Client: The target is a chromate resistance protein from Gordonia, possibly one domain of it, and the binder is a nanobody. Numbers run straight along each chain as shown.
Target sequence: MTEAWVMLVYRVPREPSTPRIAIWRKLRRYGAYQLTDGVVLLPASPRTREQLEWVAEDAVSAGGSGEVWEAAPTNPAELERIRTELQEARGAEYAEIVAEAQHVAEHADPAKQLGALRRRFREITRRDHFPTESRETARQALRTLADQVVEAEPARPS
Starting nanobody, the first parent sequence: QVQLVETGGGLVQPGGSLRLSCAASGFVFKFKDMGWARQVPGKGLEWVSYISGRGWTLYQDSVKGRFTISRDNAKSTVYLQMNSLKPEDTAVYYCATDNPGSTNVLEFSSWGQGTQVTVSS

Predicted starting complex, target first:
């Protein structure tokens, strides 16, 4: 069965740049794959369709255009390349969390650092459309760090 | 630990050119979105340019056509070629890693120390 994607084709006027950068960062936050300028992909779901429809509306509000299509690459090798690239990008982000978690003793405020790492982890998972073992590795590193922070804390006030 | 080191700033006359470099280490560079921001004297911090891991670029309107951001993944380095410099480009320029979860252009996750660019006759 062919795996379905949602595709946004959009255009935003060259000036002013503010709407264009806002759209770019929103698409990055959703974990969209940029096929070329003005064309991005997400795996098809009700959530991802809605996300791209919102961006299409933003493009229209900025004086441009936006259309959302359901699509799929006809070449299976291209589909695998896109999926692998998205997985590798998320894997690199999870690896950063793991590495930072291992240096907790070097931070002035380990509990604050743990909170920041947990927020980053949640944000990565929300854009991680093709999870791998790297996500569970990062989750476990954060659990281990949380145990270490609790053991090292003095008695809590109040 | 993430390190970003900017070089290439200096004093230049209006209409001149400078090339800034940012050497990066401590992360997987090819997947990281990068950017330049600047601190203008007497004003706040403003974004200048972004470049994605795949090389797609964005520019603030005031620098578009004059500035070019680029990256060399083999050298883990980001560049900013600044041409046709104007006195209003005078600022401390910072290299930064992008925060992909934000629409706020000033929510970079890591910063360099900055390099001074002064455009004056």
């Amino acid at each position: 069965m062919t795996e379905a994607w949602v595709m946004l084709v959009y255009r935003v006027p060259r000036e002013p740049s503010t709407p264009r950068i806002a759209i770019w960062r929103k698409l990055r936050r959703y974990g969209a794959y940029q096929l070329t300028d003005g064309v991005v992909l997400l795996p098809a779901s009700p959530r991802t369709r809605e996300q791209l429809e919102w961006v299409a509306e933003d493009a229209v509000s900025a004086g441009g255009s936006g259309e959302v299509w359901e699509a799929a690459p006809t070449n299976p090798a291209e589909l695998e390349r896109i999926r692998t690239e998205l997985q590798e990008a998320r894997g690199a982000e999870y690896a950063e969390i793991v590495a930072e978690a291992q240096h907790v003793a070097e931070h002035a405020d380990p509990a604050k650092q743990l909170g920041a790492l947990r927020r980053r982890f949640r944000e990565i998972t929300r854009r991680d459309h093709f999870p791998t073992e790297s996500r569970e590795t990062a989750r476990q590193a954060l659990r281990t760090l949380a145990d270490q922070v609790v053991e090292a804390e003095p008695a809590r006030p109040s | 630990q993430v390190q970003l080191v900017e070089t290439g700033g200096g004093l230049v006359q209006p209409g001149g050119s400078l090339r800034l470099s940012c050497a990066a280490s401590g992360f997987v560079f090819k997947f990281k979105d990068m950017g330049w921001a600047r601190q203008v004297p007497g004003k706040g911090l403003e974004w200048v340019s972004y470049i994605s891991g795949r090389g797609w670029t964005l520019y603030q309107d005031s620098v578009k056509g004059r500035f070019t951001i680029s990256r060399d993944n083999a050298k883990s380095t980001v560049y900013l070629q600044m041409n046709s410099l104007k006195p209003e480009d005078t600022a401390v320029y910072y290299c930064a890693t992008d925060n992909p979860g934000s629409t706020n252009v000033l929510e970079f996750s890591s910063w360099g120390q900055g390099t001074q660019v002064t455009v004056s006759s």
The structures and binding effects discussed here are plausible, but all are computed predictions, not measurements.

Client: Take Asn99→Phe, in CDR3. Does that design bind the target more tightly than the parent sequence does?

Consultant: No, far less tightly, by prediction. In the parent sequence, the backbone of Asn99 hydrogen-bonds to target Arg25. With Phe, the model no longer settles on a reliable placement, so the new contacts can't be read. A large aromatic side chain may simply fit poorly where a smaller polar one sat. Asn99 stays.

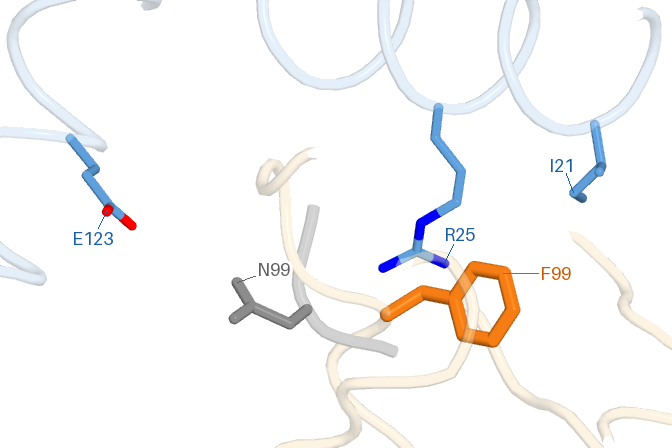
Asn99→Phe, laid onto the earlier design's pose, with the old side chain in gray, the new one in orange, and target Ile21, Arg25 and Glu123 in blue. The close-ups each come from a single predicted structure, whose polar contacts are dashed; the text goes by what most predictions agree on, which may be fewer bonds.

Client: Next, Thr103→Ile, also in CDR3. Is its effect on affinity positive, negative or null?

Consultant: Null, as predicted. Thr103 only grazes target Arg25 and Arg29, and Ile does the same. Elsewhere, the binder's Trp56 gains packing against target Asp37, with no visible benefit. Swapping a polar side chain for a greasy one probably matters little where contact is this slight. The parent sequence is unchanged.

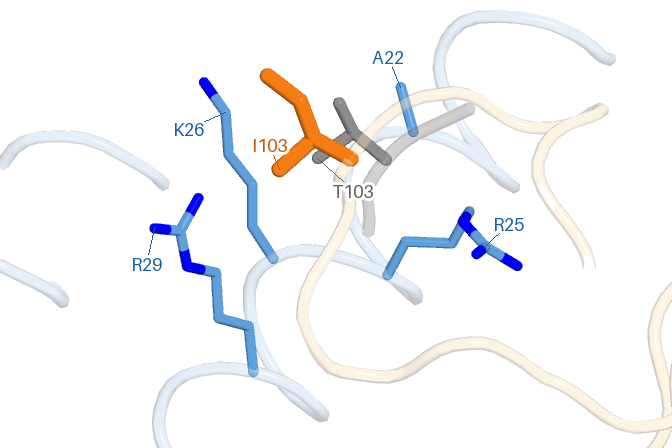
Thr103→Ile beside target Ala22, Arg25, Lys26 and Arg29.

Client: After the substitution Asp33→Gln, in CDR1, is binding to the target going down?

Consultant: Yes, the predicted binding goes down, and by a lot. Asp33 forms a salt bridge with target Arg28. Gln is polar but uncharged, so it cannot replace that bridge, which is the likely reason for the loss. The modelled placement is too uncertain to say what Gln touches instead. Asp33 is kept.

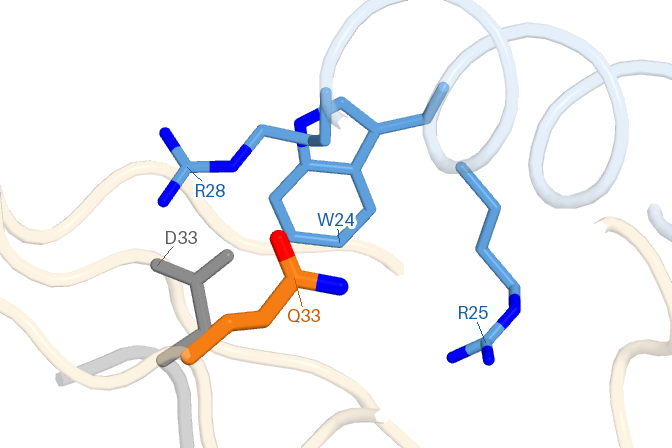
Asp33→Gln, with target Trp24, Arg25 and Arg28 drawn.

Client: I need a binder at least as good as the parent sequence. Does Thr103→Arg clear that bar?

Consultant: Yes, it is predicted to match it, without surpassing it. Where Thr103 made only glancing contact with target Arg25 and Arg29, the new Arg packs on Arg29. It also brings one positive charge close to another. The added packing and the repulsion may roughly cancel. Thr103 remains in the parent sequence.

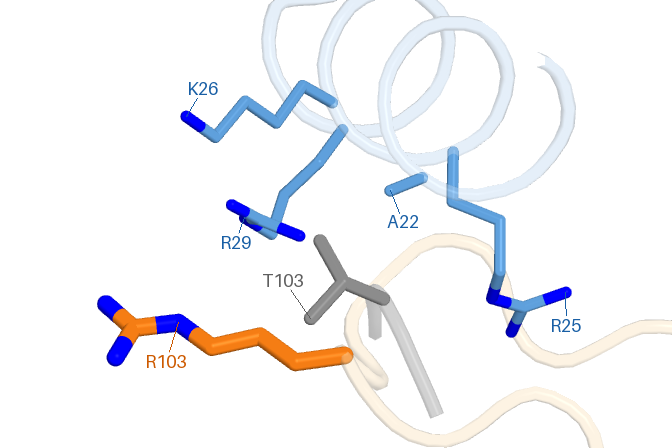
Thr103→Arg near target Ala22, Arg25, Lys26 and Arg29.

Client: Asn104→His is another CDR3 substitution. Is it a gain or a loss for binding, in your view?

Consultant: Seemingly neither; the prediction is a wash. The backbone at 104 hydrogen-bonds to target Arg25 with either residue, which may be why the change is tolerated. Around it, the binder's Trp56 gains packing on target Asp37, while Tyr50 and the backbone of Ser102 each lose a hydrogen bond to Arg25. Asn104 stays.

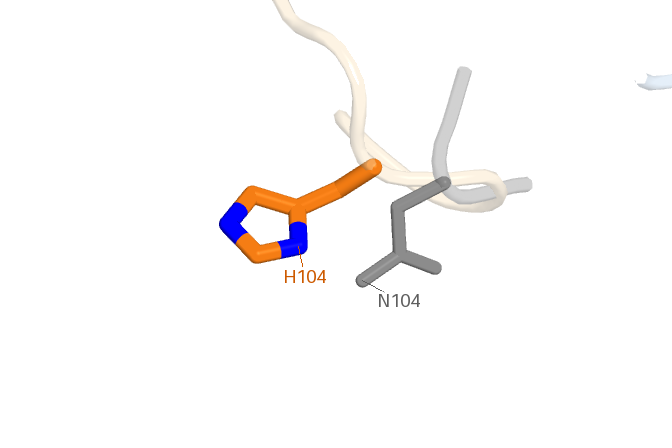
Asn104→His in CDR3, where no target residue is close enough to be drawn.

Client: I'm tempted to drop Tyr50→Phe, in CDR2, from the panel. Would that mean missing a better binder?

Consultant: No, it is expected to bind about the same. Tyr50 packs on target Ile21 and hydrogen-bonds to Arg25. Phe has no hydroxyl and loses that bond, but packs on target Trp24 and Arg25. Keeping an aromatic ring here probably compensates. The binder's Trp56 also gains packing on Asp37. The parent sequence keeps Tyr50.

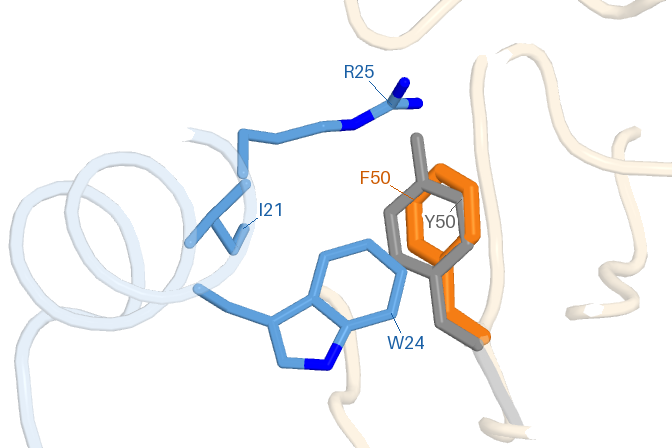
Tyr50→Phe with target Ile21, Trp24 and Arg25.

Client: Turning to CDR1, does the Phe31→Leu design bind more tightly than the parent sequence?

Consultant: No, less tightly, according to the prediction. Phe31 packs on target Glu88, Ala89 and Ala92. Leu still reaches Glu88 and Ala92 but loses Ala89. Leu is hydrophobic too, so the loss probably reflects its smaller size and missing ring. Phe31 is retained.

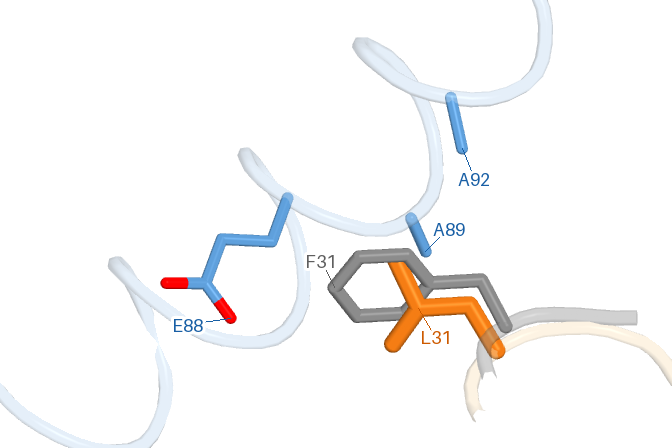
Phe31→Leu facing target Glu88, Ala89 and Ala92.

Client: What about Asp33→Ala: is the effect on affinity positive, negative or null?

Consultant: Negative, in the prediction. Ala cannot form the salt bridge that Asp33 makes with target Arg28; it packs on target Trp24 instead. The binder's Asp98 picks up a salt bridge with Arg28, yet that does not appear to make up for the missing acid at 33. Asp33 stays.

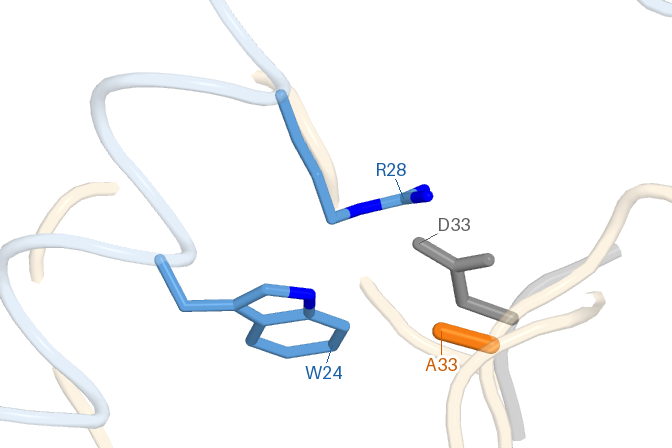
Asp33→Ala, with target Trp24 and Arg28 shown.

Client: Now Ser102→Lys, in CDR3. Does binding to the target go down after this substitution?

Consultant: No, it is predicted to stay level. Ser102 touches target Arg25 through a backbone hydrogen bond, and Lys102 keeps it. Since the backbone makes that contact, the side chain can probably vary without much cost, even to a positively charged one. The parent sequence still has Ser102.

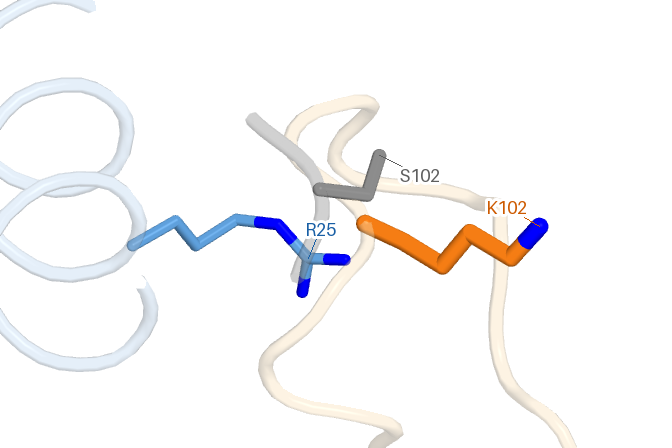
Ser102→Lys next to target Arg25.

Client: Does Trp56→Arg, in CDR2, at least equal the parent sequence?

Consultant: No, it falls short in the prediction. Trp56 packs on target Trp24 and Gln34. Arg keeps the contact with Trp24, loses Gln34 and gains a salt bridge with target Asp37. That new charge pair seemingly doesn't repay the loss of a hydrophobic side chain. Trp56 remains for now.

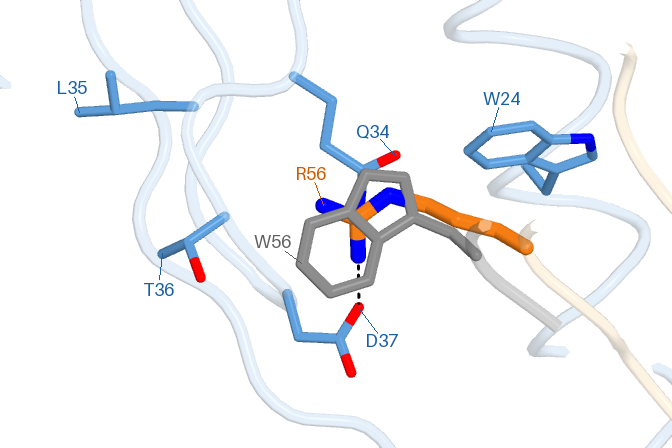
Trp56→Arg with target Trp24, Gln34, Leu35, Thr36 and Asp37.

Client: Phe31→Lys puts a positive charge near target Glu88. Gain or loss?

Consultant: Seemingly a loss, by prediction. Lys31 does form a salt bridge with Glu88 and packs on Glu88 and Ala92, but Phe31's contact with Ala89 disappears. The binder's Tyr50 also loses its packing on target Ile21 and its hydrogen bond to Arg25. The charge pair probably can't replace the aromatic surface. Phe31 stays.

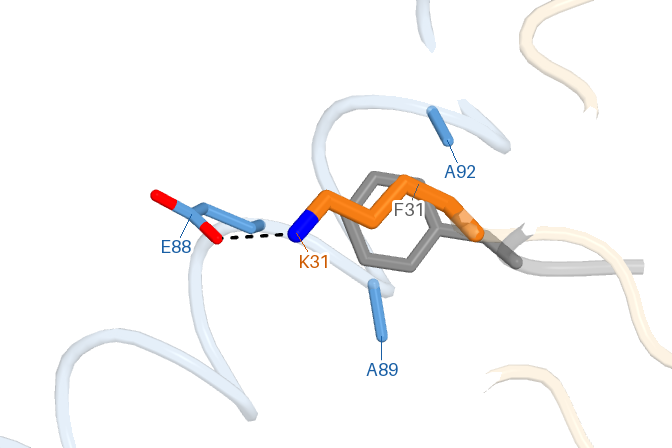
Phe31→Lys among target Glu88, Ala89 and Ala92.

Client: Should I drop Trp56→Leu, or would I miss a better binder?

Consultant: Keep it; it is predicted to bind better. Leu56 packs on target Trp24 and Gln34, just as Trp56 did. Tyr50 gains a hydrogen bond to Trp24 but loses its contacts with Ile21 and Arg25, and Asn104 loses its backbone bond to Arg25. This tally doesn't explain the gain, though a smaller hydrophobic side chain may fit better. Leu56 is carried forward into the parent sequence.

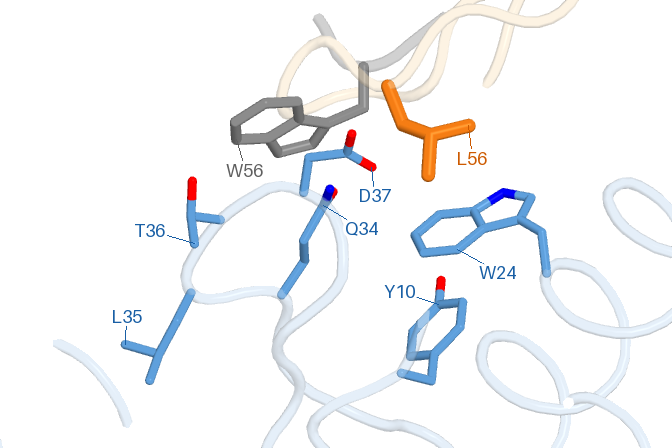
Trp56→Leu, with target Tyr10, Trp24, Gln34, Leu35, Thr36 and Asp37 drawn.

Client: On the parent sequence with Leu56, does Asp33→Tyr bind more tightly?

Consultant: No, less tightly, in the prediction. Asp33's salt bridge with target Arg28 gives way to packing by Tyr on target Trp24 and Arg28. Nearby contacts reshuffle: Tyr50 regains Ile21 and Arg25 but loses its bond to Trp24, Leu56 reaches Asp37, and Arg54 no longer packs on target Tyr33. An aromatic ring seems a poor substitute for the negative charge. Asp33 is kept.

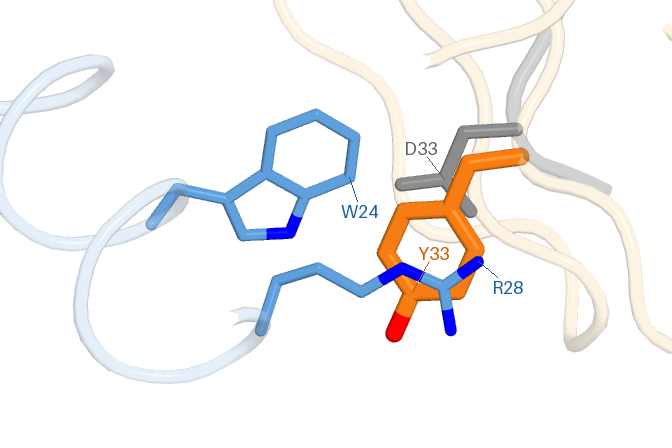
Asp33→Tyr beside target Trp24 and Arg28.

Client: For Leu106→Asp, in CDR3, is the effect on affinity positive, negative or null?

Consultant: Negative, and strongly so, by prediction. Leu106 packs on target Ile21, whereas Asp106 makes no lasting contact with the target. A charged side chain is likely a bad match for that hydrophobic neighbor. Tyr50 also loses its hydrogen bond to Trp24, and the binder's Lys64 no longer sits close to the like charge of target Arg20. Leu106 stays.

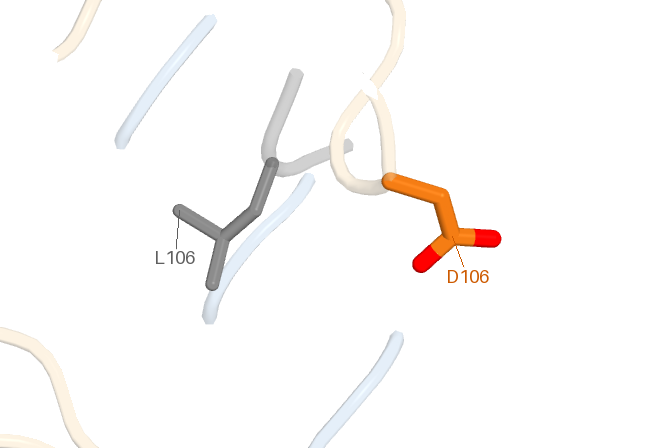
Leu106→Asp, with the old binder laid onto the new pose and no target residue close enough to be drawn.

Client: Does binding go down after Tyr59→Gln, in CDR2?

Consultant: Yes, the predicted binding goes down. The backbone of Tyr59 hydrogen-bonds to target Ser17; with Gln59, only a faint contact with Ser17 is left. Tyr50 loses its bond to Trp24 as well. The Tyr side chain may help keep this stretch in place, but the contacts don't show how. Tyr59 is retained.

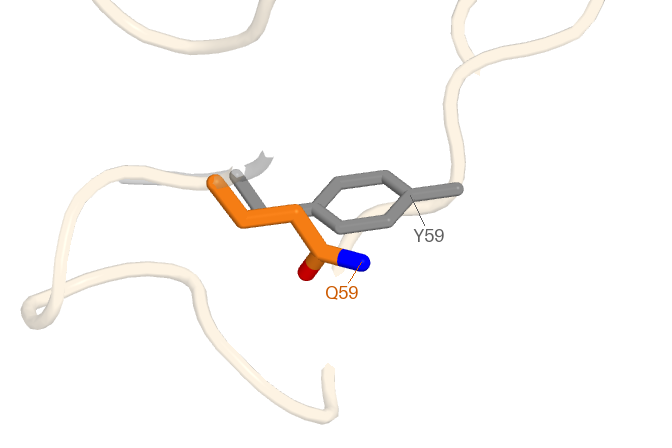
Tyr59→Gln in CDR2, where no target residue is close enough to be drawn.

Client: Would Asn104→Phe be at least as good as the parent sequence?

Consultant: No, it falls far short in the prediction. In this parent sequence, Asn104 packs on target Ala22 and Lys26 and hydrogen-bonds to Arg29. Phe104 keeps none of these, making only a backbone hydrogen bond to Arg25, and Leu56 loses Gln34. A bulky side chain with no hydrogen-bonding group probably suits this polar spot badly. Asn104 stays.

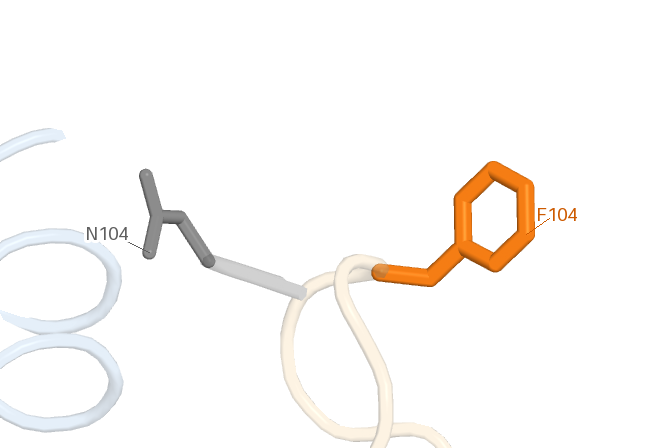
Asn104→Phe, with the old binder laid onto the new pose and no target residue close enough to be drawn.

Client: And Leu58→Phe, in CDR2: a gain or a loss?

Consultant: Seemingly a gain, by prediction. Leu58 packs on target Arg20 and Ile21; the larger, aromatic Phe also reaches Trp24, which may account for the improvement. Tyr50 regains packing on Ile21, Asp98 adds a salt bridge with Arg28, and Asn104's backbone bonds to Arg25. In exchange, Tyr50's bond to Trp24, Arg54's packing on target Tyr33 and Leu56's contact with Gln34 are lost. Phe58 joins Leu56 in the parent sequence.

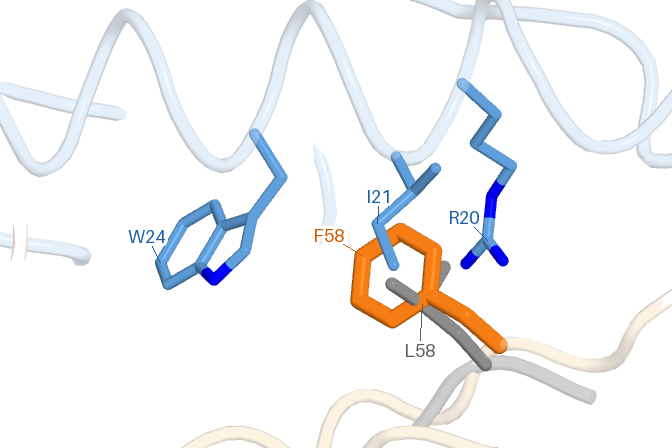
Leu58→Phe with target Arg20, Ile21 and Trp24.

Client: Which sequence is best overall?

Consultant: The one carrying Trp56→Leu and Leu58→Phe, predicted to bind far better than the starting nanobody.
Best design: QVQLVETGGGLVQPGGSLRLSCAASGFVFKFKDMGWARQVPGKGLEWVSYISGRGLTFYQDSVKGRFTISRDNAKSTVYLQMNSLKPEDTAVYYCATDNPGSTNVLEFSSWGQGTQVTVSS

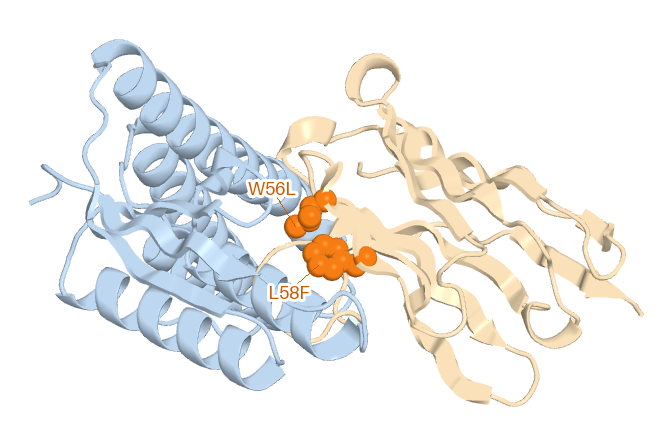
The whole final complex, target in pale blue and binder in pale orange, with the side chains that differ from the start as orange spheres.

Client: So what does this target want from a binder?

Consultant: The predictions favor a hydrophobic CDR2 against target Ile21 and Trp24: Leu at 56, Phe at 58 and an aromatic residue at 50. Phe58 was tried only alongside Leu56, so its benefit without Leu56 is unknown. In CDR1, they favor Phe at 31, against Glu88, Ala89 and Ala92, and Asp at 33, facing Arg28. In CDR3, they favor Leu at 106, and Asn at 99 and 104, though His at 104 is also tolerated. Tyr59 is worth keeping.

Client: What should I avoid, and where is there freedom?

Consultant: Avoid neutral replacements for Asp33, Phe at 99 or 104, and an acid at 106. Don't trade hydrophobic contact at 31 or 56 for a salt bridge; Lys31 and Arg56 both gain one and are still predicted to lose affinity. Positions 102 and 103 look permissive, so they offer room for change but little expected gain from the substitutions tried. Lys32 with target Glu96, and Arg54 with target Glu85, form salt bridges in both the starting and final models. They look worth preserving, but no substitution tests them.